# Substitutions in a minibinder against a universal stress protein

The target is a nucleotide-binding universal stress protein of the UspA family, from Halobacteria.

Target sequence: MTKVLVPFDGSKLAIQALRFAYERFPEAEVTALFVVDTSVTYQPEKYVGVKLGEIYEQRKKEGEAMLEEAEAVAAEFDAPLTTAIEQGRPWQEILDYVDDHDVDHVVLGSHSRDFLERFFVGSVAERVVDRIPVPVTLIR

Starting binder: HFKNVEDFTLTYHPALGLALIVFRDKDTGELYYVLAPMSSRGLSPEEAARARRVSERELSRVQEEFVNARRARSQ

This is the structural model for those sequences.
Amino acid sequence: MTKVLVPFDGSKLAIQALRFAYERFPEAEVTALFVVDTSVTYQPEKYVGVKLGEIYEQRKKEGEAMLEEAEAVAAEFDAPLTTAIEQGRPWQEILDYVDDHDVDHVVLGSHSRDFLERFFVGSVAERVVDRIPVPVTLIR
Amino acid sequence: HFKNVEDFTLTYHPALGLALIVFRDKDTGELYYVLAPMSSRGLSPEEAARARRVSERELSRVQEEFVNARRARSQ
Repeated sequence: MTKVLVPFDGSKLAIQALRFAYERFPEAEVTALFVVDTSVTYQPEKYVGVKLGEIYEQRKKEGEAMLEEAEAVAAEFDAPLTTAIEQGRPWQEILDYVDDHDVDHVVLGSHSRDFLERFFVGSVAERVVDRIPVPVTLIR
Repeated sequence: HFKNVEDFTLTYHPALGLALIVFRDKDTGELYYVLAPMSSRGLSPEEAARARRVSERELSRVQEEFVNARRARSQ
């Protein structure tokens, strides 16, 4: 059974990526992954008023709501969905998930403006493509 | 030369160093795919000229075969 990972942030592109996975790989085991981005959330000089744990819980709740939307997409295809939440740098957590769960294929939204001039734009997509050991599909 | 395209996707296969690029010609509604090296500057006109027309059913097979492909020992 092919395992497909769809990084999911609730955006239109993420929804399109999840639909693509179900449309093109109807027999696949699909996982929607939300990453709580901690790369910009804590600096030692900025202790006042906010703790990392409080930011994490707020972002996690937002992620859980977004993943409910992913469940709605899966229901349109009458298909099962696995959901997961991780924390860290999004591109790193995507790569770690691939290794830890033997993911075969990643489907990722990209903000590419013109496929004839550029294939992808965005730090997450660029970093994943540069480092990923399995095929990755970019959705526009 | 394809002037108006939609439904663009790109699948990068790191083991092959190749991208499978899929698009629909907006003027005709037909789907195409092409294999090309990964490039940040996009698809060249020469690469686009090698695009092959494909049906929806055949596209799923082509994409699945590409994702599951391994590096050939000799070509």

Every structure and every effect on binding described here comes from computation, not from experiment.

## 1. Val5Pro

Val5, in the binder's first strand, makes no steady contact with the target. Is there any binding penalty from Val5Pro?

None is predicted, and no bonus either. Proline only grazes target Arg140, so little seems to change. The starting design remains the parent, the best design so far, on which each step builds.

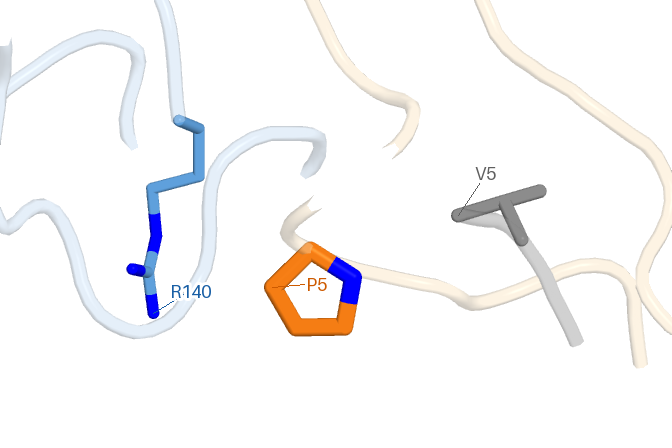
Val5Pro near target Arg140, with the old binder laid onto the new pose; the old side chain is gray, the new one orange and target residues blue. The close-ups each come from a single predicted structure, whose polar contacts are dashed; some don't hold up in repeat predictions, and the text doesn't count them.

## 2. Tyr12Arg

First-strand Tyr12 rests against target Val129 and Val136 and shares a backbone hydrogen bond with Val136. Does Tyr12Arg damage the interface?

No, predicted binding holds. Arginine keeps the Val129 contact and the backbone bond, which may matter more than the ring. The parent is unchanged.

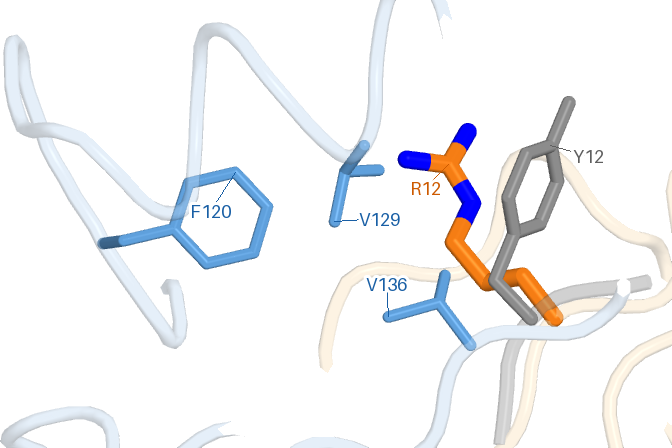
Tyr12Arg with target Phe120, Val129 and Val136.

## 3. Ser40Glu

Ser40, in a binder loop, brushes target Glu117, Arg118 and Phe119. What happens to binding with Ser40Glu?

It is expected to stay put, so serine stays. Glutamate lands near the like charge of target Glu126, a repulsion perhaps softened by water.

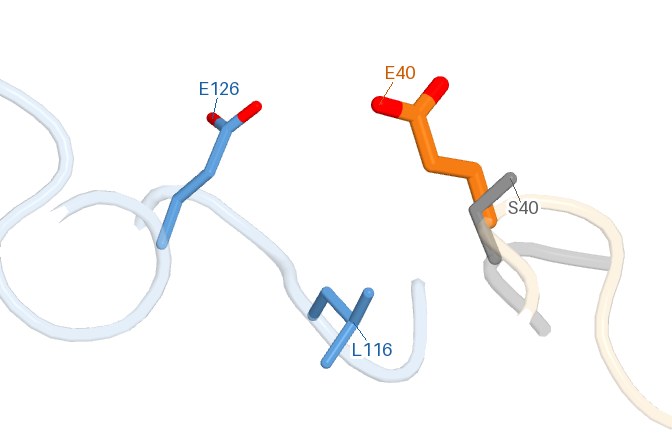
Ser40Glu with target Leu116 and Glu126.

## 4. Arg41Leu

Neighboring Arg41 lightly touches target Leu116, Glu117 and Arg118. After Arg41Leu, does the binder hold on more or less avidly?

Neither, by prediction, and the parent stands. Leucine settles against target Arg118, while binder Ile21 and Met38 lose contact with target Phe119 and Phe120, respectively. Gains and losses may cancel.

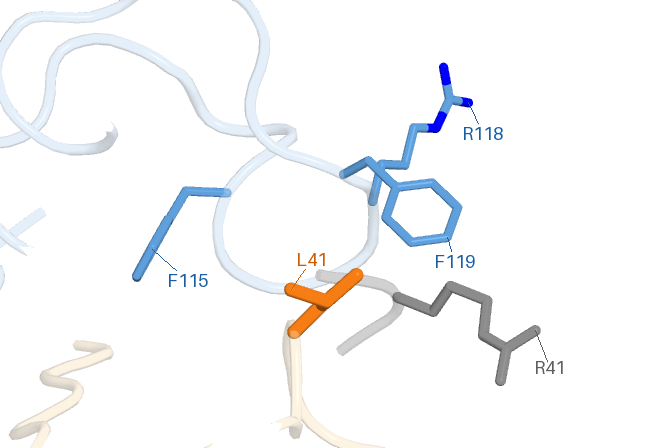
Arg41Leu with target Phe115, Arg118 and Phe119, the old binder laid onto the new pose.

## 5. Ser39Val/Leu59Gln

Loop residue Ser39 grazes target Phe119, and Leu59, in the binder's second helix, grazes target Arg24. Is Ser39Val/Leu59Gln the better binder?

No, it is predicted to be far worse and is dropped. It has no reliable placement on the target. Such faint original contacts do not explain this, and neither substitution can be blamed alone.

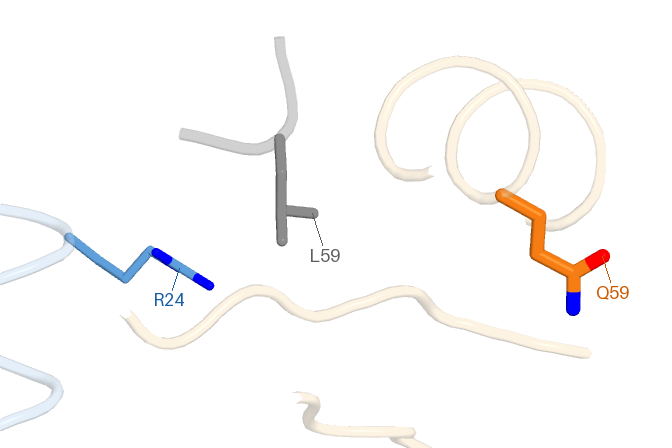
Leu59Gln near target Arg24, with the variant laid onto the parent's pose.

## 6. Glu56Val

Glu56, in the second helix, forms a salt bridge with target Arg24. Does Glu56Val carry a binding penalty?

Neither a penalty nor a bonus is predicted. Valine makes no steady target contact, suggesting that the bridge adds little, as is common for ion pairs exposed to water. The parent keeps Glu56.

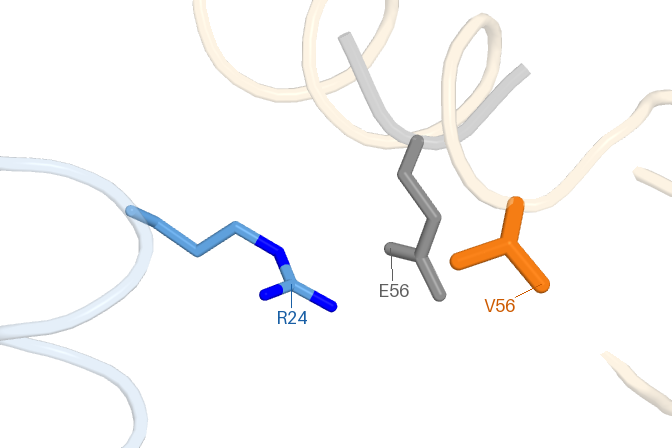
Glu56Val with target Arg24.

## 7. Glu64Arg

Farther along that helix, Glu64 just reaches target Phe25. Can you tell whether Glu64Arg harms the interface?

It does not; predicted binding benefits. Arginine lies against target Arg24 and Phe25 and hydrogen-bonds to the Arg24 backbone, while binder Leu43 gains contact with target Phe119. A long side chain tipped with hydrogen-bond donors probably suits this site, despite the nearby positive charge. This variant becomes the parent.

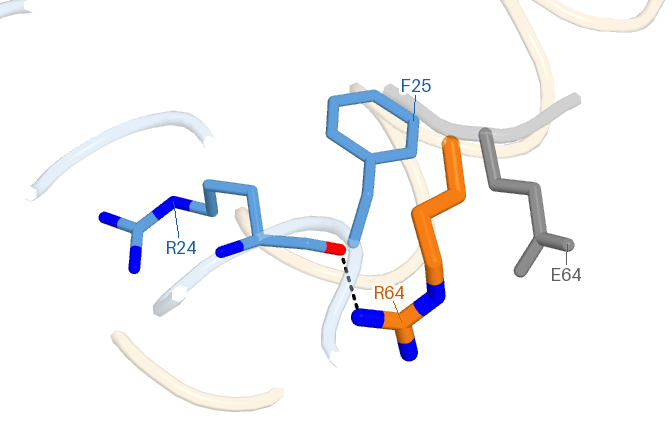
Glu64Arg with target Arg24 and Phe25.

## 8. Phe23Leu

Phe23, in the binder's second strand, has no steady target contact. What becomes of binding with Phe23Leu?

It is predicted to go down, so phenylalanine stays. The pose shifts: leucine meets target Leu116, but binder Phe8 leaves target Phe115, and binder Leu10 and Ile21 leave target Phe119. Binder Asp7 also nears the like charge of target Asp114. The ring may support the binding face from within.

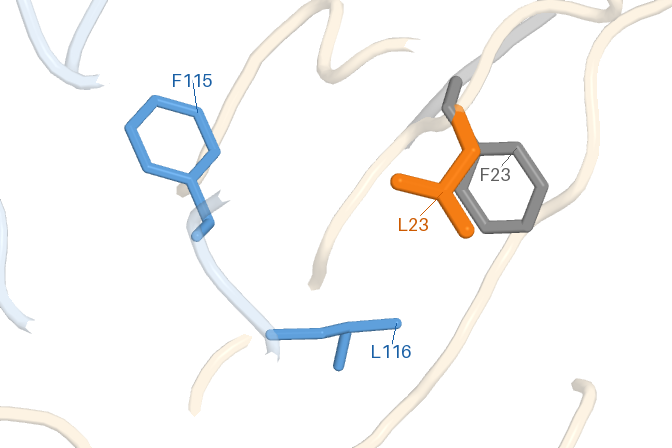
Phe23Leu with target Phe115 and Leu116.

## 9. Leu10Ile

First-strand Leu10 leans on target Phe119 and shares a backbone hydrogen bond with target Leu138. Does Leu10Ile bind more or less avidly?

More avidly, by prediction, and it becomes the parent. Isoleucine keeps both interactions and adds packing against Leu138, while binder Tyr12 and Arg41 gain contact with target Phe120. Side chains branched at the beta carbon favor strands, which may steady this pairing.

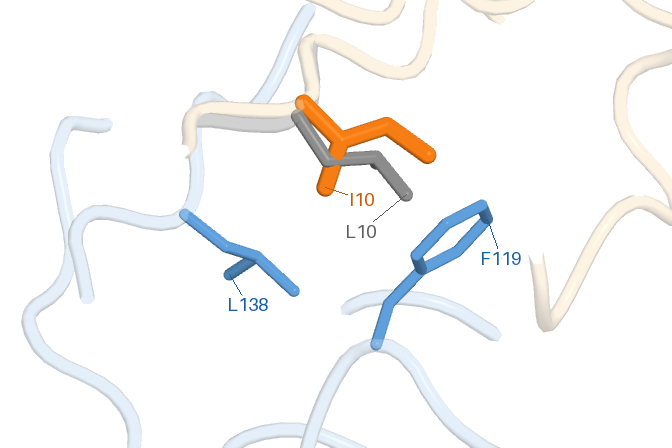
Leu10Ile with target Phe119 and Leu138.

## 10. Arg41Val/Gly42Ala

Binder Arg41 now forms a salt bridge with target Asp130, a backbone bond with Phe119 and a contact with Phe120. Its loop neighbor Gly42 skims target residues Phe115 to Phe119. Is Arg41Val/Gly42Ala the better binder?

No, it is predicted to be far worse and is set aside. The binder adopts a different pose, with Val41 on target Gly49 and Ala42 engaging target Val50 and Leu52. Losing arginine's contacts, glycine's flexibility or both could be responsible.

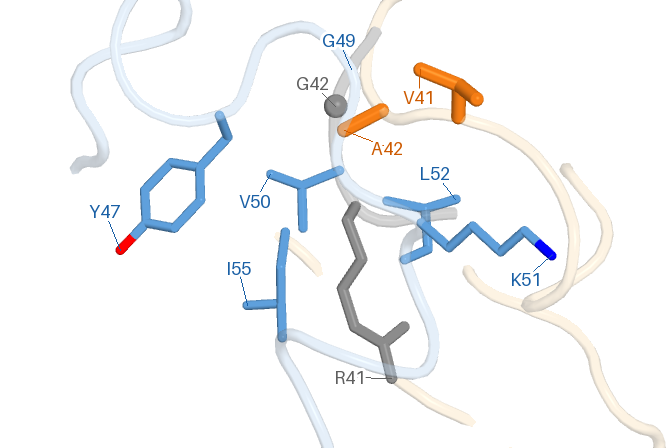
Arg41Val/Gly42Ala with target Gly49, Val50 and Leu52, the old binder laid onto the new pose.

## 11. Ile10Phe

Binder Ile10 contacts target Phe119 and Leu138 and bonds to the latter's backbone. Is there any binding penalty from Ile10Phe?

Yes, a penalty is predicted, so isoleucine stays. Phenylalanine keeps the same partners, though binder Tyr12 loses target Phe120. The direct contacts do not explain the drop; a bulky residue without beta branching may suit the strand less.

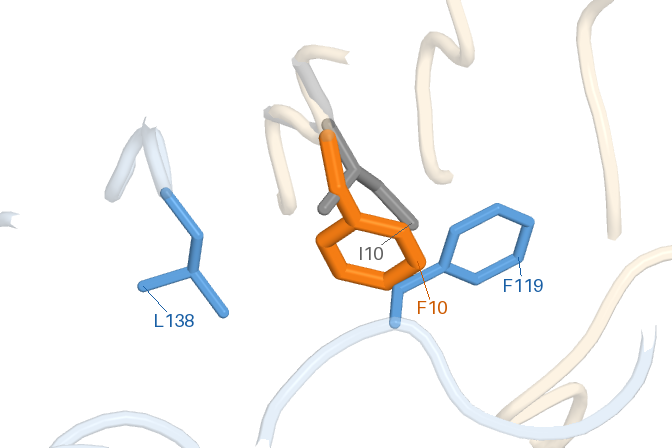
Ile10Phe with target Phe119 and Leu138.

## 12. Asp7Val/Phe8Leu

In the first strand, Asp7 has no steady target contact, while Phe8 nestles against target Phe115, Phe119 and Arg140 and bonds to the Arg140 backbone. Does Asp7Val/Phe8Leu damage the interface?

No, it is predicted to benefit binding, and both substitutions enter the parent. Val7 grazes Arg140, and Leu8 keeps only the backbone bond. Binder Ile10 loses its packing, but binder Thr9 gains target Phe20 and Thr137. The strand may sit more favorably, though neither substitution can take sole credit.

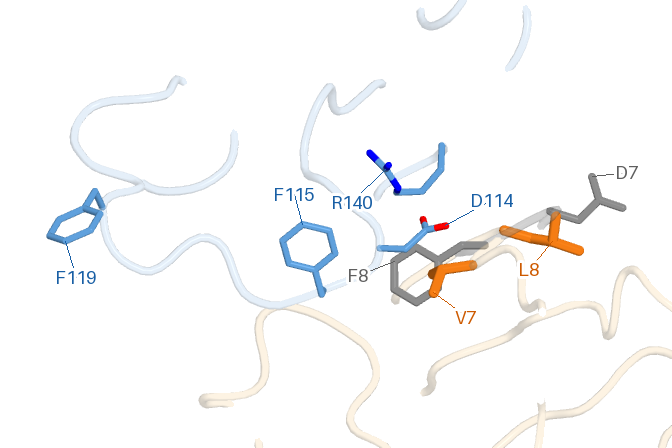
Asp7Val/Phe8Leu with target Asp114, Phe115, Phe119 and Arg140.

## 13. Met38Ile

Loop residue Met38 makes glancing contact with target Val129. What happens to binding with Met38Ile?

It is expected to stay level, leaving the parent in place. Isoleucine has no steady target contact, and binder Thr9 loses target Phe20. Neither lost contact appears essential.

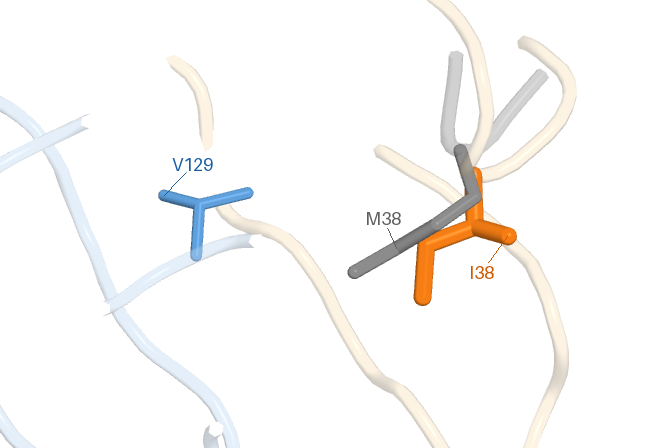
Met38Ile with target Val129.

## 14. Val7Phe/Gln63Glu

Binder Val7 brushes target Arg140, while second-helix Gln63 rests on target Phe20 and hydrogen-bonds to target Arg24. After Val7Phe/Gln63Glu, is binding more or less avid?

Less avid, by prediction, so neither is kept. Yet Phe7 reaches target Phe115, and Glu63 retains Phe20 while forming a salt bridge with Arg24. These favorable-looking contacts do not account for the loss, which could stem from either substitution.

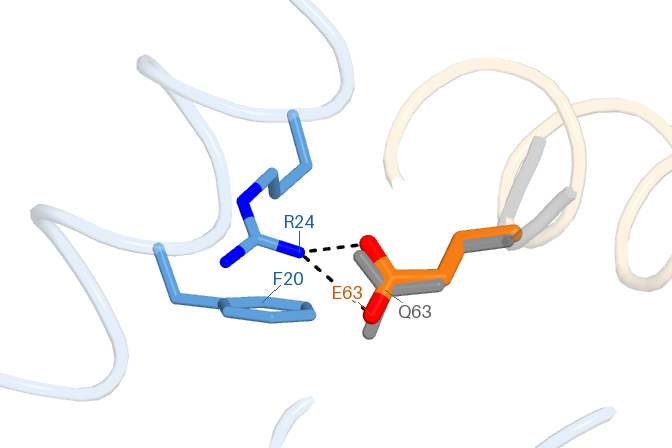
Gln63Glu with target Phe20 and Arg24.

## 15. Ile10Val

In this parent, Ile10 holds target Leu138 only through a backbone bond. Is Ile10Val the better binder?

No, it is predicted to be comparable, and isoleucine remains. Valine keeps the bond and touches target Phe119, as do binder Val7 and Ile21. This fits the idea that beta branching matters here.

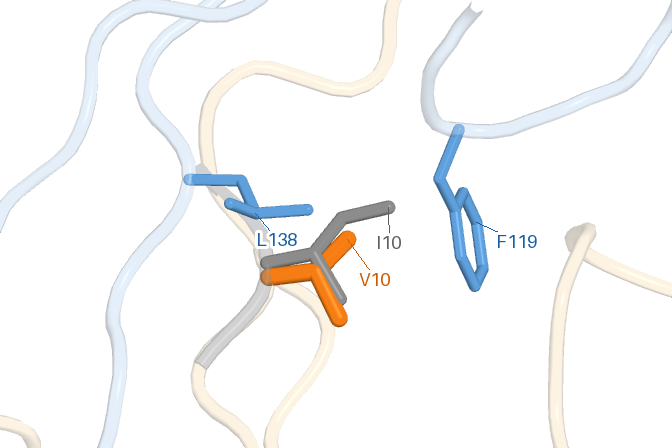
Ile10Val with target Phe119 and Leu138.

## 16. Thr11Ile

First-strand Thr11 sits against target Thr137 and hydrogen-bonds to it. Does Thr11Ile bring a binding penalty?

Yes, a large one is predicted, and no dependable pose emerges. Isoleucine preserves beta branching but replaces the hydroxyl with a larger nonpolar group, so a lost hydrogen bond or crowding is the likely cause. Threonine stays.

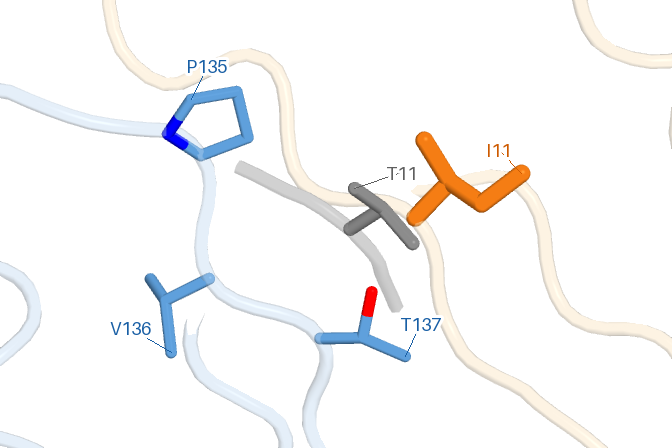
Thr11Ile with target Pro135, Val136 and Thr137, the variant laid onto the parent's pose.

## 17. Leu8Gly

Binder Leu8 shares a backbone hydrogen bond with target Arg140. Would Leu8Gly damage the interface?

No, binding is expected to hold, although glycine loses that bond and only skims target Leu138 and Arg140. This end of the pairing seems to contribute little. The parent is retained.

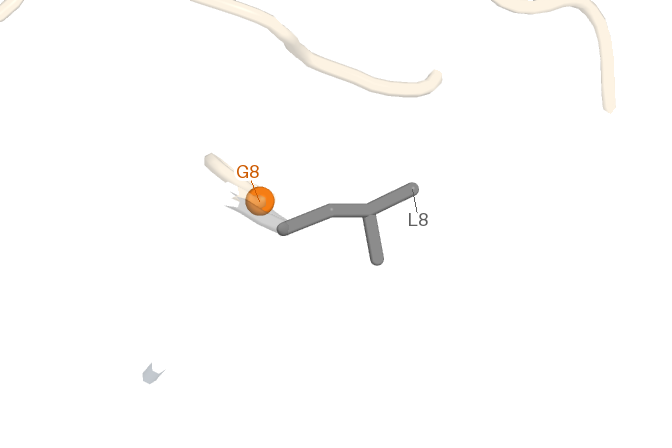
Close-up of Leu8Gly.

## The resulting design and the target's preferences

The best design is the variant from step 12, carrying Asp7Val/Phe8Leu/Leu10Ile/Glu64Arg. It is predicted to bind far better than the start, with a confidently modelled interface.

Final binder: HFKNVEVLTITYHPALGLALIVFRDKDTGELYYVLAPMSSRGLSPEEAARARRVSERELSRVQREFVNARRARSQ

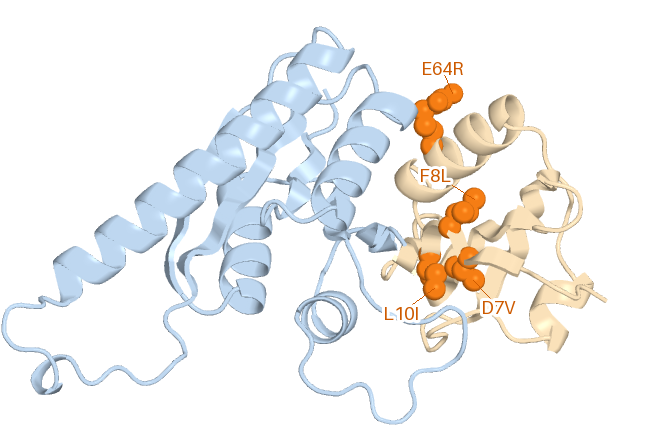
The final complex, with the target pale blue, the binder pale orange and side chains that differ from the start as orange spheres.

The predictions favor a binder strand paired with target Val136 to Leu138. Position 10 does best with beta-branched isoleucine or valine, and position 11 with threonine, which can hydrogen-bond to target Thr137. Position 12 accepts tyrosine or arginine against target Val129, while binder His13 and Pro14 cover target Pro133 to Pro135. Val7 and Leu8 are favored as a pair, though position 8 then tolerates glycine.

On the second helix, the predictions favor arginine at position 64, against target Arg24 and Phe25. Binder Gln63 covers target Phe20, and nonpolar Val67 meets target Phe25, His105 and Pro135. The salt bridge from binder Glu56 appears dispensable.

The predictions disfavor phenylalanine at binder position 10, isoleucine at 11 and leucine in place of Phe23. They also argue against Val7Phe/Gln63Glu and, more strongly, Ser39Val/Leu59Gln and Arg41Val/Gly42Ala, each judged only as a pair.